A phenylalanine sits amid greasy side chains on one helix of the target, a bacterial DUF1641 domain-containing protein, with lysines and an arginine around the edges of the patch. A 68-residue helical minibinder is modelled against it. Every structure and binding effect here is computed, and none has been measured.

Target sequence: MVEKLKEDLTNNLEKALSTKELKEDEVKKTVAAVVEKFKDEIKPENIEEITDYLLQETKRITTKLGYDAGKVSSVVVEGFKEGLEIAGKGKELVKEFVKVSARSAKKAGLEMMKLPLTFFSSFIEGLKEK

Starting binder: SAAERNAAIRRQIDSLTTEEDLRRLRSELMLYFADNEPDADAIRVLEDLDRKTERAAREREAAERRNQ

Predicted complex (target, then binder):
């Protein structure tokens, strides 16, 4: 089941990014939609695996297509977080996701200083969730 | 101690003025606190950094508009 989630993430990301210009809202919505579709498969015990895959694939695809990996990764992370919230996942899973996303972004080789201000705001808000 | 750590971070924030330096500290703290659960004071410190970074970005943007 996680393998189908991963496959859908890759396929939908490639499709959304294979345009003449970056459409951030569409990328975000695409990721959120995949998260909603597989909401029952996303659990505390596998969220790091899924997030590592997501950011590694984002880095690979953006490098291949010539997009800024950090900018697109921030959009992808926000889309994933919104998908979890729309899917009604508990605040603990959202908190774990924002923590994992910071680690996964670094592991993927992203330039952490270039992340949007909203990424850091979301990180703080995720840490405050109890 | 966590109180000493948080006080040191506050001094770093106070000494930094540019968006670039604040973003660098922001990225370091994000990675640190992903692995080290912050206490309530540390959360307030992070919120202060977030606000100061946003202000520095807005001040840079305003300065760029004045120079056109």
């Amino acid at each position: 089941m996680v393998e189908k989630l991963k496959e859908d993430l890759t396929n939908n990301l490639e499709k959304a990014l294979s345009t003449k210009e970056l459409k951030e809202d569409e990328v975000k919505k695409t990721v959120a939609a995949v998260v909603e579709k597989f909401k029952d498969e996303i659990k505390p015990e596998n969220i790091e695996e899924i997030t590592d895959y997501l950011l590694q694939e984002t880095k690979r695809i953006t490098t291949k297509l010539g997009y800024d990996a950090g900018k697109v990764s921030s959009v992808v992370v926000e889309g994933f977080k919104e998908g979890l919230e729309i899917a009604g996942k508990g605040k603990e899973l959202v908190k774990e996701f924002v923590k994992v996303s910071a680690r996964s972004a670094k592991k993927a080789g992203l330039e952490m200083m270039k992340l949007p201000l909203t990424f850091f705001s979301s990180f703080i808000e995720g840490l405050k969730e109890k | 101690s966590a109180a000493e750590r948080n006080a040191a971070i506050r001094r770093q924030i106070d000494s930094l003025t540019t968006e670039e330096d604040l973003r660098r500290l922001r990225s370091e703290l994000m990675l640190y606190f992903a692995d080290n659960e912050p206490d309530a004071d540390a959360i307030r410190v992070l919120e202060d950094l977030d606000r100061k970074t946003e202000r520095a970005a807005r001040e840079r943007e305003a300065a760029e508009r004045r120079n056109q």

That phenylalanine is the target's Phe120, and the binder faces it with its second and third helices. Each trial mutates the binder and is compared with the incumbent, the best design so far.

The binder's loop residue Glu37 forms salt bridges with the target's Lys95 and Lys99. May I ask whether E37P is bad news for predicted binding?

Result: Yes, very bad news. No reliable pose emerges. Proline removes the charge and stiffens the loop, and either could be responsible.

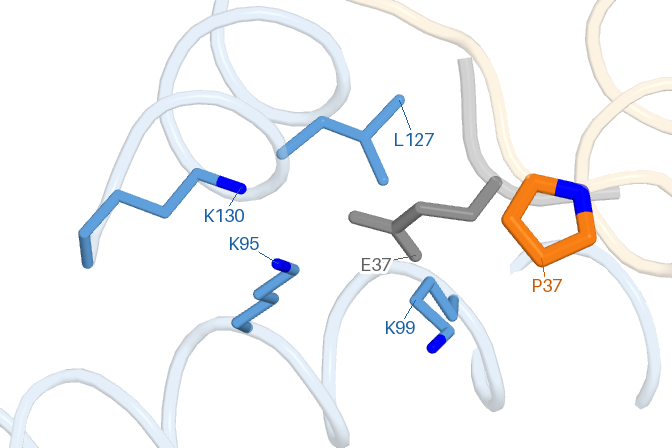
E37P (old side chain gray, new orange, target blue), overlaid on the earlier pose near the target's Lys95, Lys99, Leu127 and Lys130. In every panel, a dashed line is a polar contact in that particular model; the text follows the consensus of the predictions, so the two can differ.

Ala34, on the second helix, touches the target's Lys99 and Phe123, and its backbone hydrogen-bonds to Arg103. Is A34L expected to keep, gain or lose binding?

Result: It is likely to lose binding. Leucine adds contact with the target's Ala102, but the hydrogen bond disappears, perhaps because the extra bulk pushes the helix away.

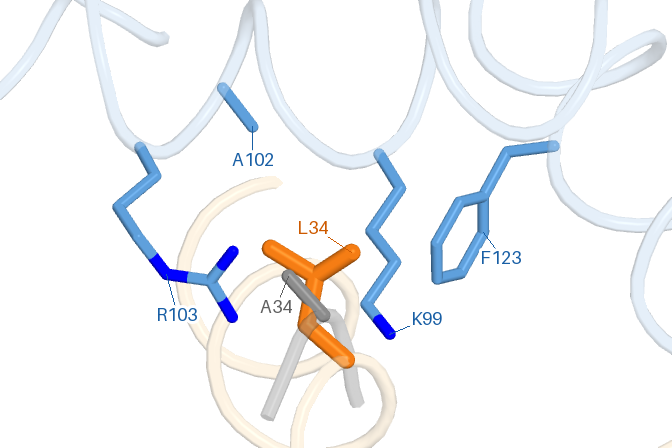
A34L beside the target's Lys99, Ala102, Arg103 and Phe123.

The binder's Arg23 hydrogen-bonds to the target's backbone at Met113 and Leu115. Met30 nestles among the target's Ala102, Phe119, Phe120 and Phe123, and Leu46 meets Phe120 and Ile124. Could R23L, M30Y and L46G together weaken the interaction?

Result: Yes, they likely weaken it greatly, leaving no dependable pose. Lost hydrogen bonds, a crowded pocket and a helix loosened by glycine are all plausible causes.

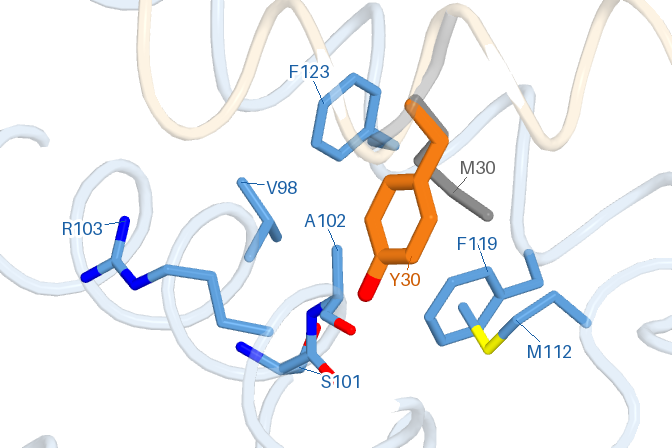
M30Y overlaid on the earlier pose, near the target's Ala102, Met112, Phe119 and Phe123.

On the second helix, Leu25 has no lasting target contact, while Phe33 touches the target's Phe123. Would you tell me whether L25E with F33Y is predicted to bind more tightly or more loosely than the incumbent?

Result: Neither; it should bind about as well, so the incumbent stays. Glu25 remains out of contact, and Tyr33 preserves the ring against Phe123. Nearby gains and losses may cancel out.

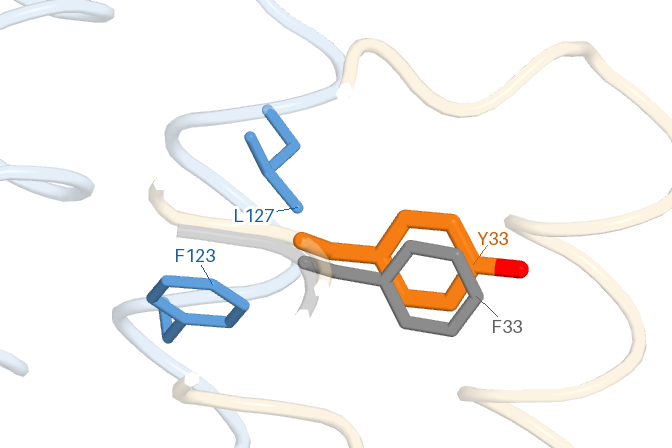
F33Y with the target's Phe123 and Leu127.

Leu49, on the third helix, only grazes the target's Phe120. Is L49E bad news for modelled binding?

Result: Yes, severely so, and no convincing pose is found. Such a faint contact hardly explains this. The leucine may support the binder's own core, where a charge would be costly.

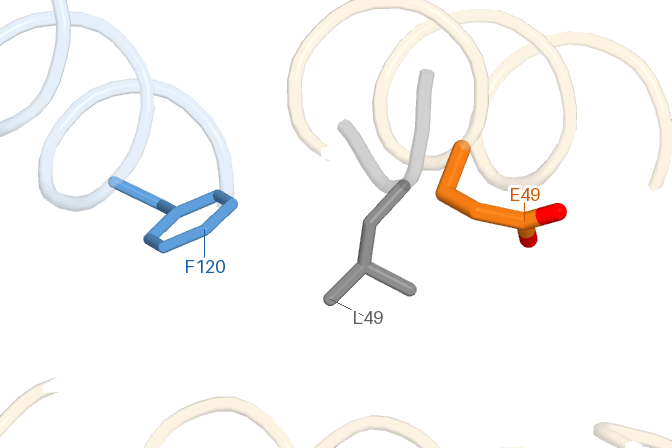
L49E overlaid on the earlier pose beside the target's Phe120.

The binder's Arg26 lies against the target's Leu117 and Phe120 and hydrogen-bonds to the Leu115 backbone. I would be grateful to learn whether R26M is expected to keep, gain or lose binding.

Result: It is likely to gain, and it becomes the incumbent. Methionine gives up the hydrogen bond but keeps both greasy contacts, and the binder's Arg23 now reaches Leu117. An uncharged chain probably suits this oily patch better.

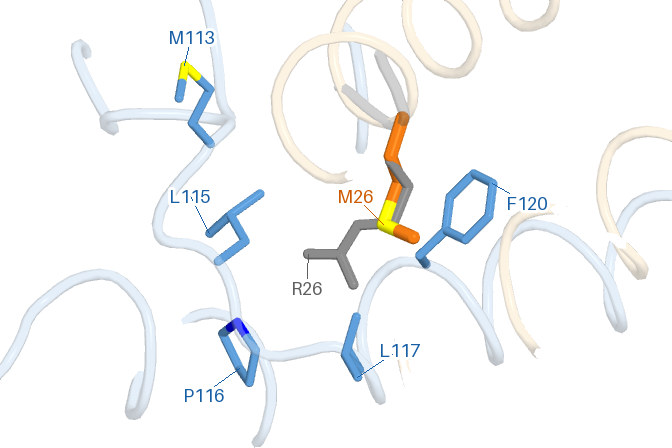
R26M among the target's Leu115, Leu117 and Phe120.

The new Met26 touches the target's Leu117 and Phe120. Asp50, on the third helix, meets Phe120 and Ile124 and hydrogen-bonds to Ser121. Could M26L with D50E weaken the interaction?

Result: Unlikely; the pair should strengthen it, and both are carried forward. Leu26 touches only Phe120, while Glu50 leaves that ring but keeps Ser121 and Ile124. The binder's Ser27 and Leu31 gain contacts as Phe33 and Leu46 lose some. The helices may seat better, though neither mutation can be credited alone.

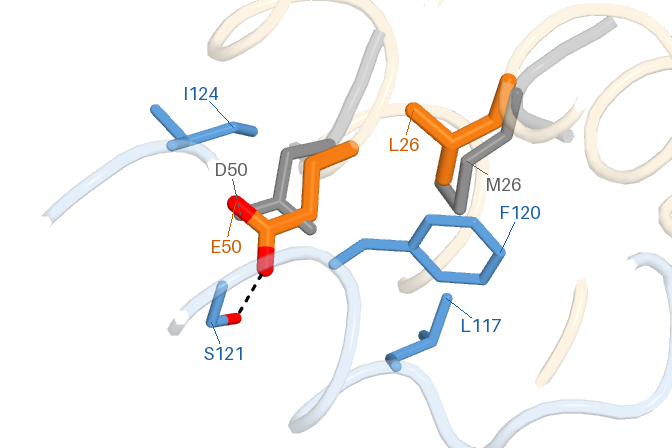
D50E and M26L with the target's Leu117, Phe120, Ser121 and Ile124.

The binder's Arg24 rests against the target's Met113. Is R24V predicted to bind more tightly or more loosely than the incumbent?

Result: Neither, and it is not adopted. Valine merely brushes Met113, suggesting that the original contact contributes little.

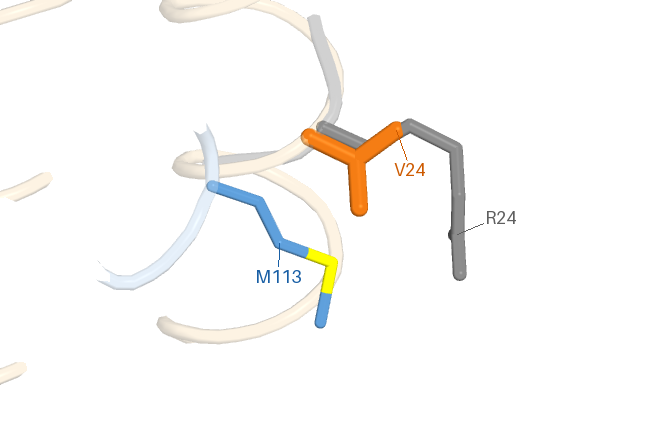
R24V beside the target's Met113.

Arg23 grips the target's backbone and touches Leu117, Ala34 sits by Lys99, Arg103 and Phe123, and Glu37 pairs with Lys95 and Lys99. Are R23F, A34Y and E37Y bad news for predicted binding?

Result: Yes, very much so. The new rings find contacts: Phe23 with the target's Lys114, Leu115 and Phe120, Tyr34 with Lys99, Val100 and Arg103, and Tyr37 with Leu127 and Lys130. These apparently cannot replace the hydrogen bonds and salt bridges lost at those positions.

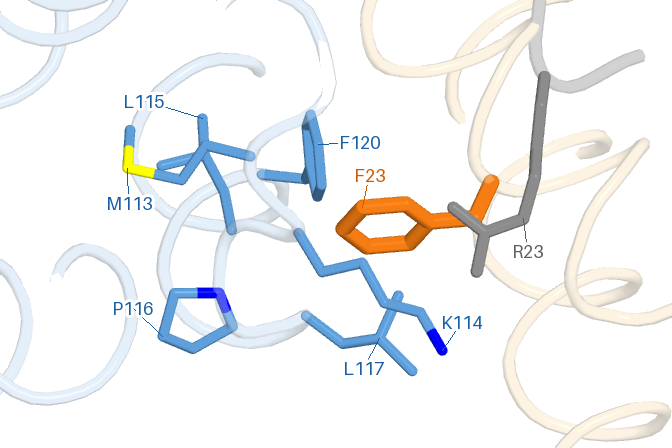
R23F near the target's Met113, Lys114, Leu115 and Phe120.

Along the second helix, Arg24 touches the target's Met113, Leu26 touches Phe120, and Ala34 adjoins Lys99, Arg103 and Phe123. Should R24F, L26F and A34E keep, gain or lose binding?

Result: They are likely to lose a great deal. Glu34 forms a salt bridge with the target's Arg103 and Phe26 reaches Ile124, but the binder's Ser27 and Leu31 lose contacts. The added bulk may unseat the helix.

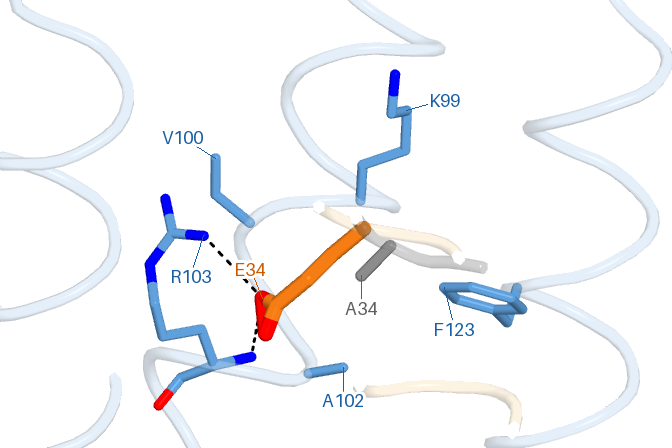
A34E with the target's Lys99, Arg103 and Phe123.

With Arg24 and Leu26 placed as before, and the third helix's Leu46 against the target's Ile124, could R24F, L26V and L46F weaken the interaction?

Result: Yes, a sharp weakening is predicted. All three keep their partners and Phe46 adds the target's Phe123, while the binder's Ser27 loses Phe120. These modest shifts do not explain so large a drop.

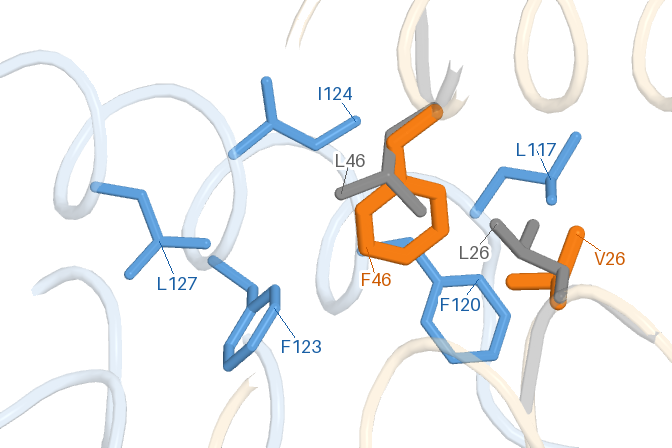
L46F and L26V near the target's Phe120, Phe123 and Ile124.

The binder's Ser27 fits against the target's Met112, Met113 and Phe120, with Leu26 on Phe120 and Ala34 by Lys99, Arg103 and Phe123. Would you kindly say how tightly L26F with S27E and A34V is expected to bind, relative to the incumbent?

Result: Far more loosely, unfortunately. Glu27 pairs with the target's Lys106 but abandons Met113 and Phe120, Val34 lacks the backbone hydrogen bond, and the binder's Leu31 loses Ala102 and Met112. Again, larger side chains may spoil a close fit.

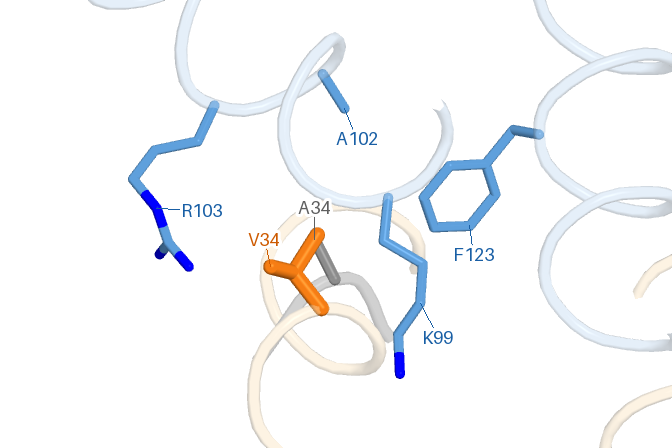
A34V among the target's Lys99, Ala102, Arg103 and Phe123.

The binder's Met30 occupies the pocket formed by the target's Ala102, Phe119, Phe120 and Phe123. Is M30V bad news for modelled binding?

Result: No, neither good nor bad, so methionine stays. Valine retains only Phe120 and Phe123, which may be the contacts that matter most here.

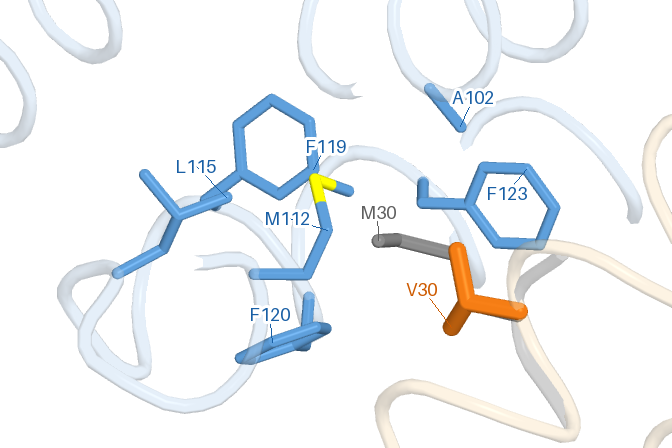
M30V with the target's Ala102, Phe119, Phe120 and Phe123.

Arg23 holds the target's backbone at Met113 and Leu115, Glu50 meets Ser121 and Ile124, and Thr53 touches Leu117. Are R23I, E50M and T53W expected to keep, gain or lose binding?

Result: They are likely to lose heavily. Met50 spreads onto the target's Leu117 and Phe120, and Trp53 stays on Leu117, but Ile23 touches only Met113. The missing arginine hydrogen bonds are a suspect, as is tryptophan's bulk.

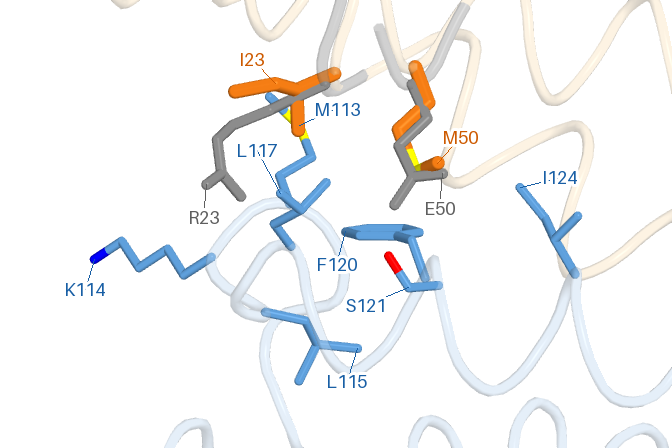
E50M and R23I near the target's Met113, Leu117, Phe120 and Ile124.

Glu37 bridges to the target's Lys95 and Lys99, while Glu54, on the third helix, touches Leu117. Could E37A with E54K weaken the interaction?

Result: Yes, it likely does. Ala37 has no lasting contact, and Lys54 stays on Leu117 while the binder's Thr53 slips off it. The lost salt bridges are the likeliest cause.

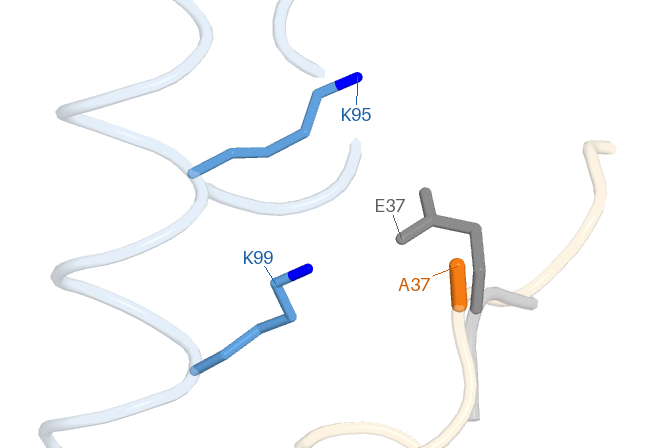
E37A with the target's Lys95 and Lys99.

The binder's Arg24 and Glu54 touch the target's Met113 and Leu117, respectively. Is R24A with E54I predicted to bind more tightly or more loosely than the incumbent?

Result: Neither, so the incumbent stands. Ala24 still meets Met113, Ile54 only skims Leu117, and the binder's Thr53 loses that leucine. These peripheral contacts seem dispensable.

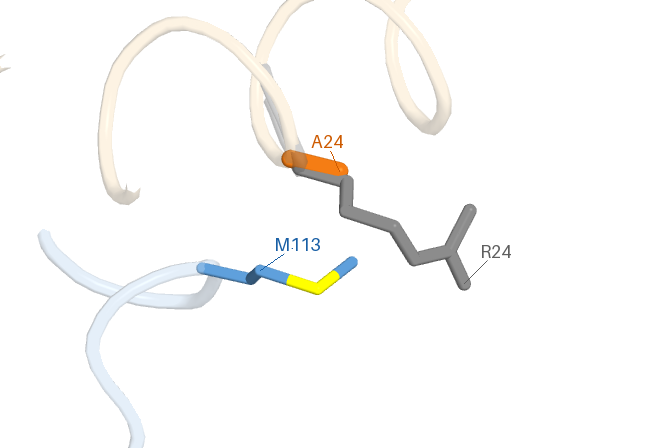
R24A beside the target's Met113.

Gln12, on the first helix, has no lasting target contact. Glu50 hydrogen-bonds to the target's Ser121 and touches Ile124, and Glu54 meets Leu117. May I ask whether Q12L, E50L and E54K are bad news for predicted binding?

Result: No, they are good news, and all are kept. Leu50 gives up the hydrogen bond but lies against Leu117, Ser121 and Ile124. Lys54 stays on Leu117, and Leu12 remains out of contact. Better greasy packing at position 50 is plausible, but no variant isolates it.

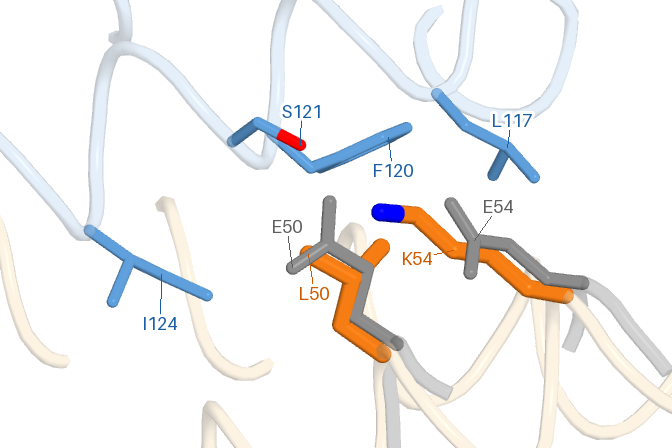
E50L and E54K with the target's Leu117, Phe120, Ser121 and Ile124.

This last incumbent is the best design overall. It differs from the start by Q12L, R26L, D50L and E54K, and it is predicted to bind far better, with a confidently modelled interface.

Final binder: SAAERNAAIRRLIDSLTTEEDLRRLLSELMLYFADNEPDADAIRVLEDLLRKTKRAAREREAAERRNQ

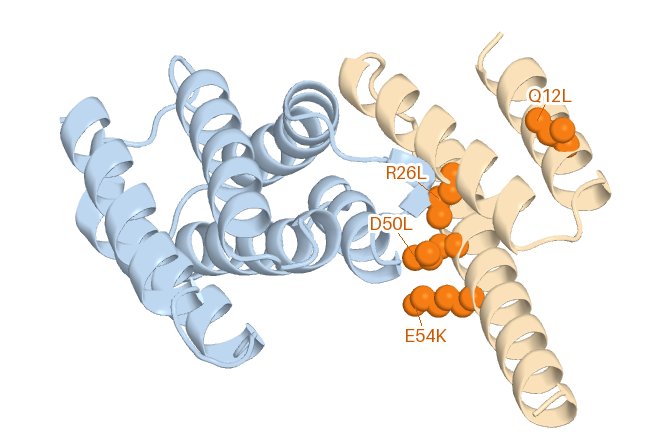
The final complex, with the target pale blue, the binder pale orange and side chains changed from the start as orange spheres.

What does this target want from a binder? The predictions favor nonpolar, medium-sized side chains over the target's Leu117, Phe120, Phe123 and Ile124: leucine at binder positions 26, 46 and 50, and methionine or valine at 30. They favor keeping two polar anchors, Arg23 for the target's backbone at Met113 and Leu115, and Glu37 for Lys95 and Lys99. Small residues appear best at position 34 and, less certainly, at 27, while 24 and 54 tolerate several substitutions.

The predictions argue against proline at 37, glutamate in place of Leu49, and extra bulk at 34. Apart from the conservative F33Y, every variant that introduced an aromatic ring fared far worse, though each carried other mutations too.